# Designing a minibinder against RPABC3

The binder covers a patch of β-strands and neighboring loops on Blastocladiales RPABC3, a subunit shared by RNA polymerases I, II and III. This surface mixes aromatic and aliphatic side chains with charged ones, many of them positive.

Target sequence: MSRGDTYLFNDLFTIADVDKDGQRFDRVSRLTATSANYNADLILDFNNELYPLKAGDKVTLMLTTSLALNGNAATASVSDSWRDKLPSDPRDLSDEYDYVCHGKCYKMEDEGSSQVSVYISFGGLLLRLKAEFKDLAAFTKGENVYLLMRK

Starting 91-residue minibinder: GESMSDIYLKFNKRAEELAAKYSEELAEELFDIRLAQRQGKSVEDELKEFRKKMLKKLSGEEREEFLEKFNKYFALVKKYGKKFPSFKINN

Computed backbone of the complex, before any changes:
Amino acid sequence: MSRGDTYLFNDLFTIADVDKDGQRFDRVSRLTATSANYNADLILDFNNELYPLKAGDKVTLMLTTSLALNGNAATASVSDSWRDKLPSDPRDLSDEYDYVCHGKCYKMEDEGSSQVSVYISFGGLLLRLKAEFKDLAAFTKGENVYLLMRK
Amino acid sequence: GESMSDIYLKFNKRAEELAAKYSEELAEELFDIRLAQRQGKSVEDELKEFRKKMLKKLSGEEREEFLEKFNKYFALVKKYGKKFPSFKINN
């Protein structure tokens, strides 16, 4: 496997709902989604002005500790997920994706039945990923994490 | 102008940065407050306590910046209470 253990989670998600209980903020939406290969349940707050998503959309989602290509952490160029990339910036994983956020894993909870939930904050935008423990074993509380999404 | 989302994001991003700079425990406390708020719980008292703890850590420009952002955010929290944006409650 060319990348081996360089990412924490990577799968295609189908969005089930966006703002099911009504949007309370004008530029922040909440989505729910289910992954194709791991049967993972996602709840995510995201900036809907920057990256509009709707129910039925399919989104490739990666969670990783580094933006470096081929595992070279020294080439990571994105320190703020909202910064426009310049032509002079070194290439990294963000070149492959449409929406990039940087945050921190704050909590992991045992859900029973071999399932766990991982909680990450991206500057106040919350993510919960619930799946089989074996599929989320790479996550560590306190670790910095990038969220990368593309259609 | 400053929308509700701008006020929310500016406070929460900056407060997380400042908390983490001085105390990982405070950063975790802020996360727990946000998670509770997103689950539809009232967090007014928890935010007041968080503010007190942060003010013991902050001084100068960081303290003034924090208070400015906190006061705007807290006004929204008081206005909306449990109607503040939340996750769907699990069974």

All structures and binding effects here are model predictions, so experiments might show otherwise. Each design is made from the baseline, the best design so far, and its mutations carry forward only if it improves on that baseline. Residues belong to the binder unless marked as the target's.

## The helices and tail against the strands and loops

Should I expect Lys13Arg with Glu24Lys to boost binding?

Prediction: No, expect little change. Arg13 in helix 1 rests against target Gly123, as lysine does. Reversing the charge at position 24 in helix 2 removes a salt bridge to target Lys104, which suggests that this pairing is dispensable.

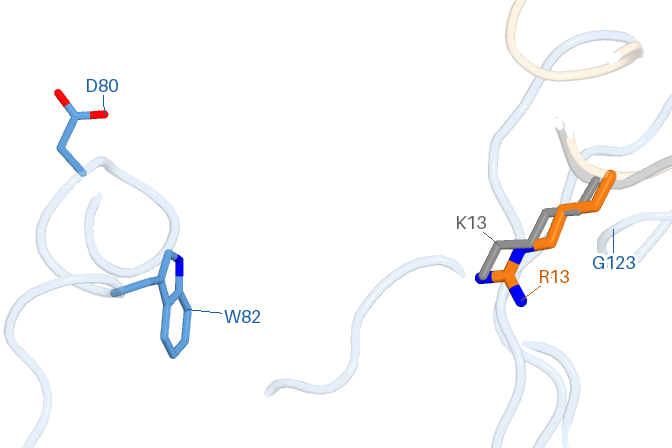
Lys13Arg near target Asp80, Trp82 and Gly123, with the old side chain gray, the new one orange and target residues blue. Dashes in these pictures mark polar contacts in a single prediction; the text goes by what most predictions agree on, which may be fewer bonds.

Can you determine whether binding rises after Phe31Tyr and Phe87Tyr?

Prediction: No, it falls sharply, and no reliable pose emerges. In the baseline, Phe31 of helix 2 nestles against target Tyr106, Tyr119, Ser121 and Leu126, while Phe87 in the tail grazes target Arg30. Burying a hydroxyl at position 31 may be costly, though either mutation could be responsible.

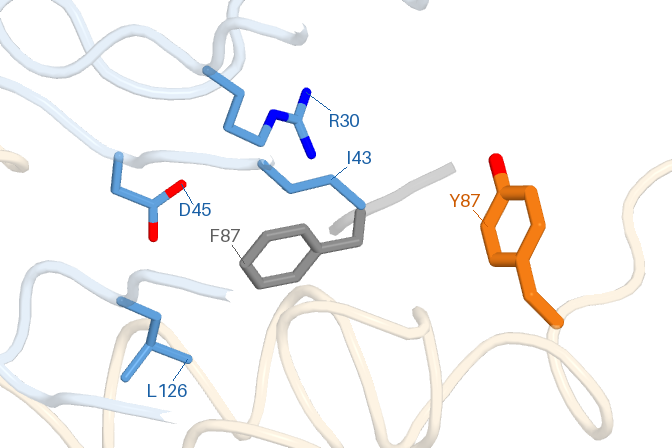
Phe87Tyr, overlaid on the baseline pose, near target Arg30, Ile43 and Asp45.

So if I introduce Pro85Ala and Lys88Leu, does binding go down?

Prediction: Yes, it drops steeply, leaving the binder's placement uncertain. Pro85 lies against target Arg24 and Phe25, and Lys88 just reaches target Asp21. Losing proline's rigid ring may loosen the tail, and leucine is a poor partner for aspartate.

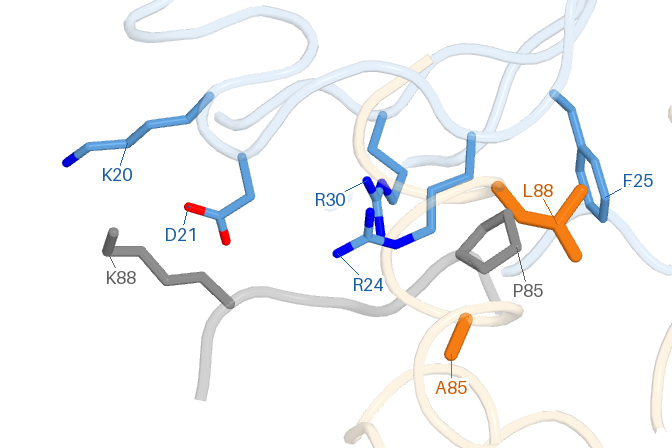
Lys88Leu and Pro85Ala, overlaid on the baseline pose, near target Asp21, Arg24 and Phe25.

Would you let me know whether Ser3Asn, Glu16Leu and Arg38His together improve on the baseline?

Prediction: No, a large step backward, without a dependable pose. In the baseline, Ser3 hydrogen-bonds to target Asp26 and Arg27, Glu16 to target Tyr106 and Ser121, and Arg38 pairs with target Asp45. Leucine cannot make glutamate's hydrogen bonds, and histidine is short and mostly neutral, so several polar links probably fail together.

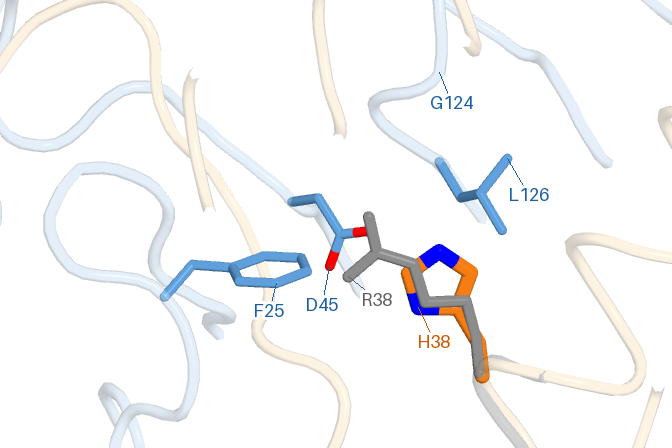
Arg38His, overlaid on the baseline pose, near target Asp45 and Leu126.

Might the design with Phe31Trp, Phe87Ile and Asn90Glu bind more poorly?

Prediction: Yes, much poorer binding is expected, with no clear docking arrangement. Tail residues Phe87 and Asn90 only skim the target, whereas Phe31 has close neighbors on the strands. Tryptophan may be too bulky there, although its effect is not isolated.

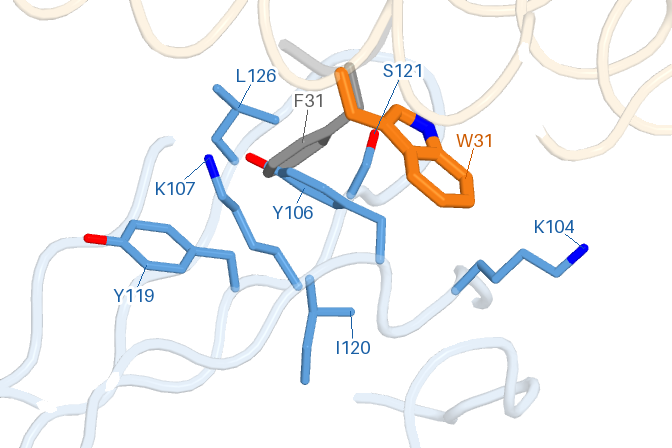
Phe31Trp among target Tyr106, Tyr119, Ser121 and Leu126.

Is the design with Asp32Gln, Leu35Asn and Phe84Met a poorer binder than the baseline?

Prediction: Yes, far poorer, and its pose is unresolved. In the baseline, Asp32 forms a salt bridge with target Lys107, Leu35 leans on target Lys107 and Tyr119, and Phe84 meets target Phe25. Giving up a charge, a nonpolar contact and an aromatic ring at once plausibly costs too much.

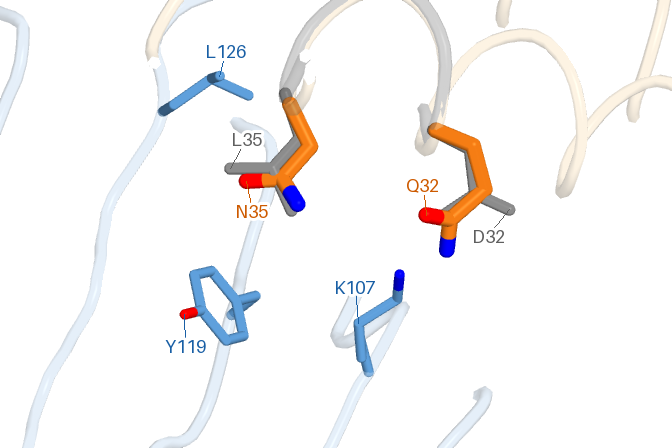
Leu35Asn and Asp32Gln, overlaid on the baseline pose, near target Lys107 and Tyr119.

Should I expect Ala27Met, Arg38Lys and Phe84Tyr to boost binding?

Prediction: No, expect a large decline and no trustworthy pose. Methionine may crowd target Tyr106, which Ala27 only brushes. Lysine may not reproduce the reach of Arg38 to target Asp45, and tyrosine adds a polar group near target Phe25. These possibilities cannot be separated.

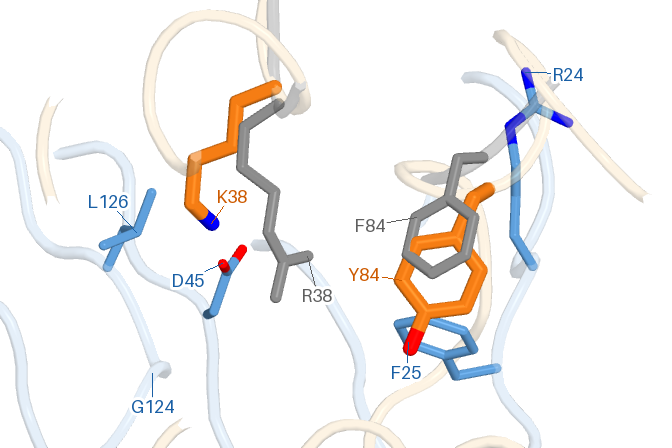
Arg38Lys and Phe84Tyr, overlaid on the baseline pose, near target Phe25 and Asp45.

Can you determine whether binding rises after Met4Pro, Ala27Glu and Pro85Phe?

Prediction: Yes, it rises. Glu27 in helix 2 takes over the salt bridge to target Lys104 from Glu24, and both presses against and hydrogen-bonds to target Tyr106. Pro4 and Phe85 maintain contact with target Phe25. Elsewhere, Ser5 gains hydrogen bonds to the target backbone and Tyr80 meets target Arg24, while Ser3 loses its bond to target Asp26. Glutamate looks well suited to its site, but the three mutations share the credit and enter the baseline together.

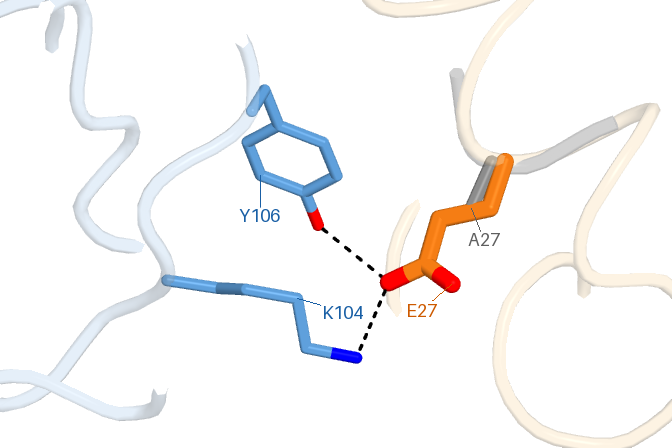
Ala27Glu beside target Lys104 and Tyr106.

## The loop around target Phe25

So if I introduce Pro4Tyr and Phe84Gln, does binding go down?

Prediction: Yes, it drops. Tyr4 still touches target Phe25, but Gln84 loses both phenylalanine's contact with that ring and its backbone hydrogen bond to target Arg24. Ser5 also releases the target backbone. A polar amide probably covers this aromatic spot poorly.

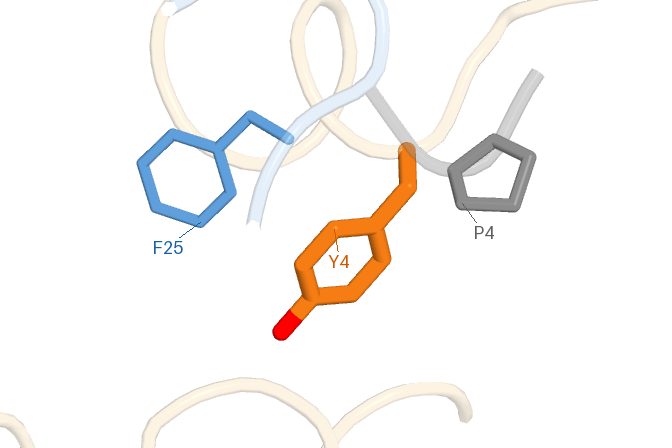
Pro4Tyr beside target Phe25.

Could you tell me whether Pro4Glu with Tyr80Asn improves on the baseline?

Prediction: No, a major step backward, with no settled pose. Pro4 at the start of helix 1 contacts target Phe25, and Tyr80 in helix 4 lies against target Arg24. Both replacements are more polar and may strip useful packing from this loop.

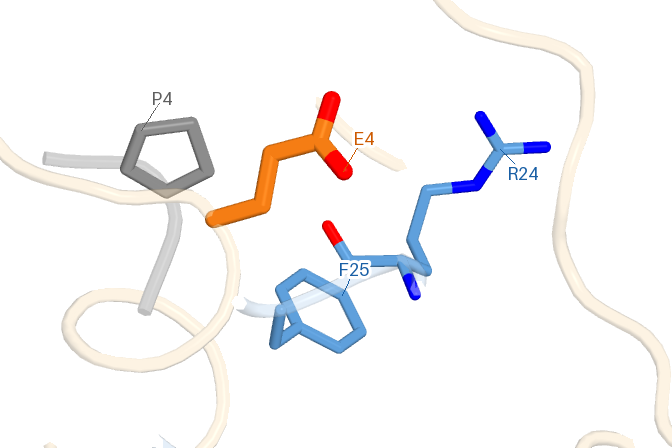
Pro4Glu, overlaid on the baseline pose, near target Arg24 and Phe25.

## The strands and the turn at target Gly124

Might Lys13Arg, Phe31Leu and Asp32Gly weaken binding?

Prediction: Yes, much weaker binding is expected. Leu31 keeps target Tyr106 but loses target Lys107, Tyr119, Ser121 and Leu126. Gly32 gives up the salt bridge to target Lys107 and may destabilize helix 2. A new backbone hydrogen bond between Arg13 and target Gly123 apparently cannot compensate.

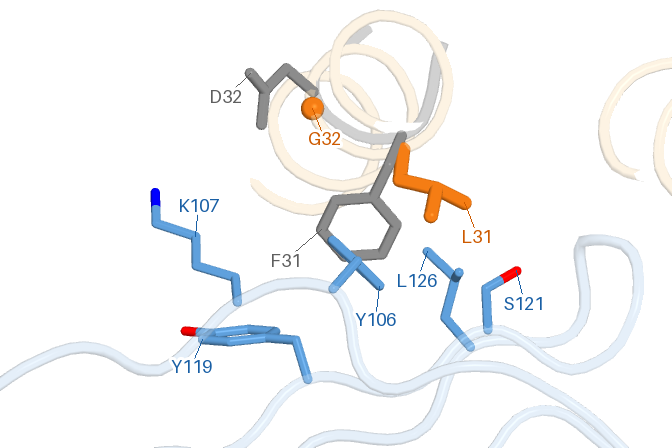
Phe31Leu and Asp32Gly near target Tyr106, Lys107 and Tyr119.

Is the design with Phe31Ala and Leu35Val a poorer binder than the baseline?

Prediction: Yes, far poorer, and it cannot be placed reliably. Phe31 and Leu35, a helical turn apart, both rest on target Tyr119. Shrinking them probably leaves a gap over the hydrophobic part of the strands.

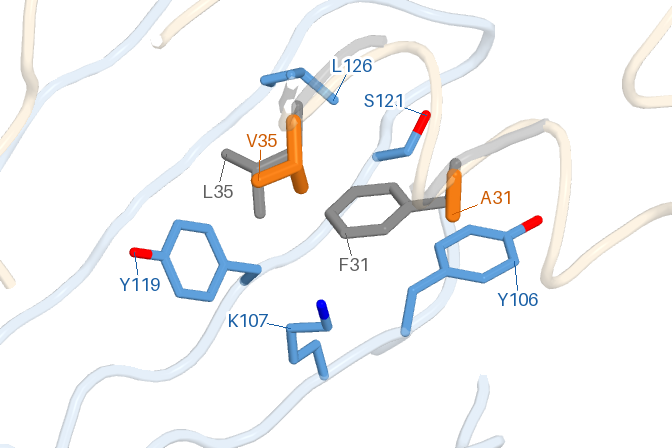
Phe31Ala and Leu35Val, overlaid on the baseline pose, near target Tyr106, Tyr119 and Leu126.

Should I expect Asn12Ser with Arg34Gln to boost binding?

Prediction: Yes, a boost is likely. Ser12 in helix 1 hydrogen-bonds to the backbone of target Gly124, which asparagine hardly reaches. Gln34 loses arginine's hydrogen bond to target Ser121, while Ser3 regains its bond to target Asp26. Smaller side chains may let the helices settle around the turn, though neither mutation is tested alone. Both join the baseline.

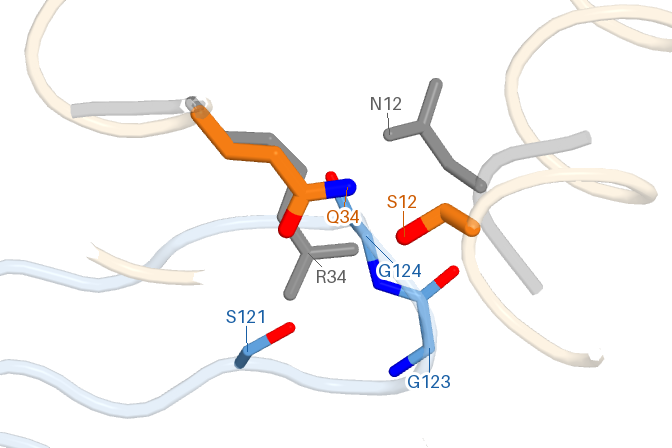
Arg34Gln and Asn12Ser near target Ser121, Gly123 and Gly124.

Can you determine whether binding rises after Pro4Tyr, Leu9Trp and Phe31Tyr?

Prediction: No, it falls a long way, leaving no convincing pose. Pro4 now makes little contact, but Leu9 fits against target Gly124 and Leu125, and Phe31 against the strands. Enlarging these two packed side chains may push the helices away.

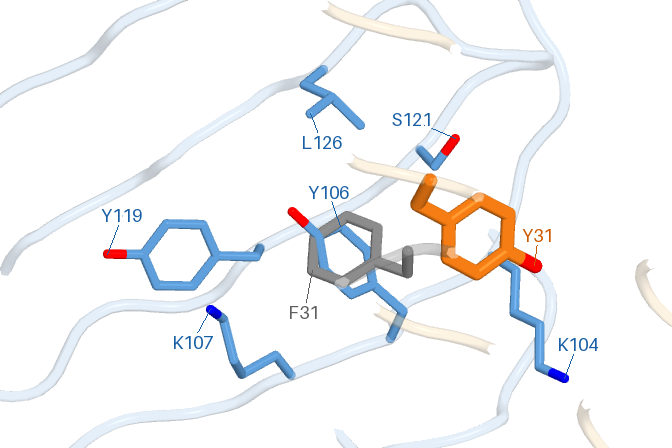
Phe31Tyr among target Tyr106, Tyr119, Ser121 and Leu126.

So if I introduce Ser3Arg, Phe31Tyr and Phe85His, does binding go down?

Prediction: Yes, it drops. Tyr31 can be accommodated here, but retains only target Tyr106 and Ser121 as packing partners. His85 loses hold of target Phe25. Arg3 gains a salt bridge to target Glu49 while approaching the like charge of target Arg27. The lost aromatic packing may outweigh that gain.

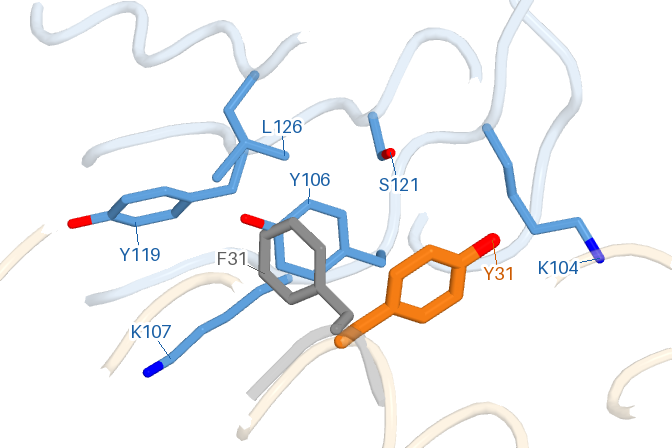
Phe31Tyr near target Tyr106, Lys107, Tyr119 and Ser121.

## The binder's ends along target Gly22 to Arg27

Would you let me know whether Glu28Asp, Ser86Ala and Ile89Glu together improve on the baseline?

Prediction: Yes, an improvement. Asp28 in helix 2 preserves the salt bridge to target Lys141, and Ala86 still touches target Gln23. Glu89 loses isoleucine's packing against target Arg24 and only grazes target Gly22, while Glu27 loses its hydrogen bond to target Tyr106. These contacts do not explain the gain. All three mutations carry forward.

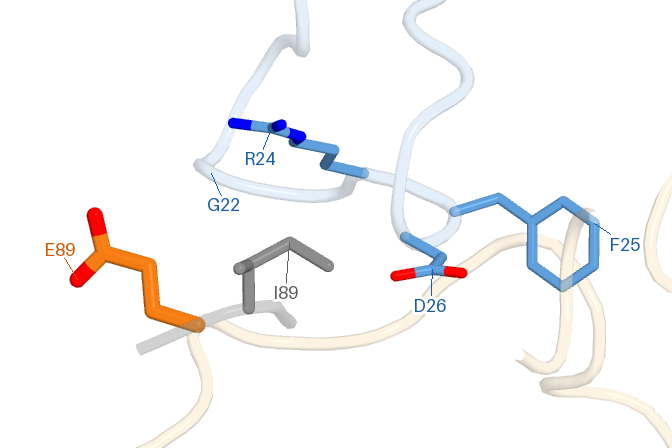
Ile89Glu near target Gly22, Arg24 and Phe25.

Might the design with Ser3Asp, Pro4Ser and Phe84Leu bind more poorly?

Prediction: No; binding should be similar. Asp3 trades a hydrogen bond to target Asp26 for a salt bridge to target Arg27. Ser4 contacts target Phe25, and Leu84 covers target Arg24 and Phe25, suggesting that an aliphatic side chain can serve there. The baseline stays.

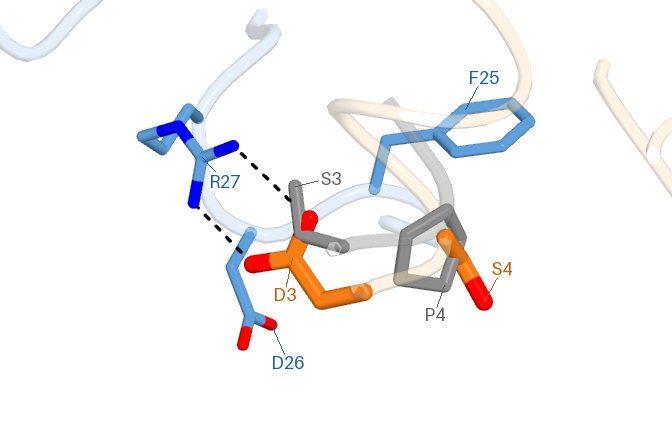
Ser3Asp and Pro4Ser near target Phe25, Asp26 and Arg27.

## The whole interface

The best design carries Met4Pro, Asn12Ser, Ala27Glu, Glu28Asp, Arg34Gln, Pro85Phe, Ser86Ala and Ile89Glu. It is predicted to bind far better than the starting design, with a confidently modelled interface.

Final sequence: GESPSDIYLKFSKRAEELAAKYSEELEDELFDIQLAQRQGKSVEDELKEFRKKMLKKLSGEEREEFLEKFNKYFALVKKYGKKFFAFKENN

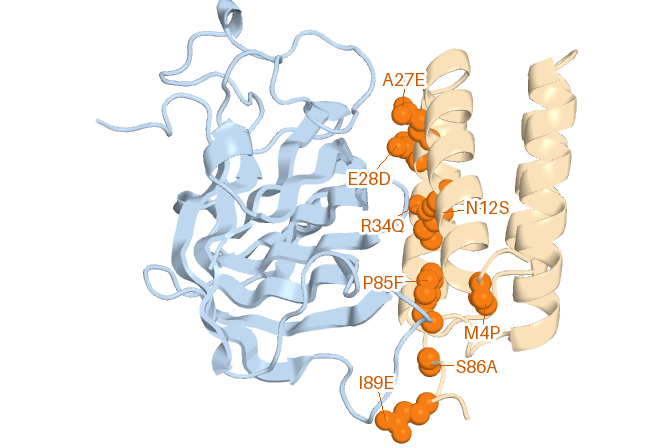
The final complex, with the target pale blue, the binder pale orange and side chains that differ from the start as orange spheres.

Over the target's strands, the predictions favor phenylalanine at position 31 and leucine at 35, bordered by complementary charges. Acidic residues at 27, 28 and 32 meet target Lys104, Lys141 and Lys107, respectively, and Arg38 meets target Asp45. At the turn around target Gly124, they favor hydrogen bonds from Tyr8 and Glu16 and nonpolar packing from Leu9, with the smaller pair Ser12 and Gln34 nearby. Target Phe25 is best covered by hydrophobic tail residues at 84, 85 and 87, while Ser3, Ser5 and Asp6 supply polar partners for target Asp26 and Arg27.

The predictions argue against replacing Phe31, since every design that does so fares worse. They also disfavor polar replacements at 35, 84 or 85 and the loss of Glu16, Asp32 or Arg38. Because every design combines mutations, these preferences for single positions remain inferences.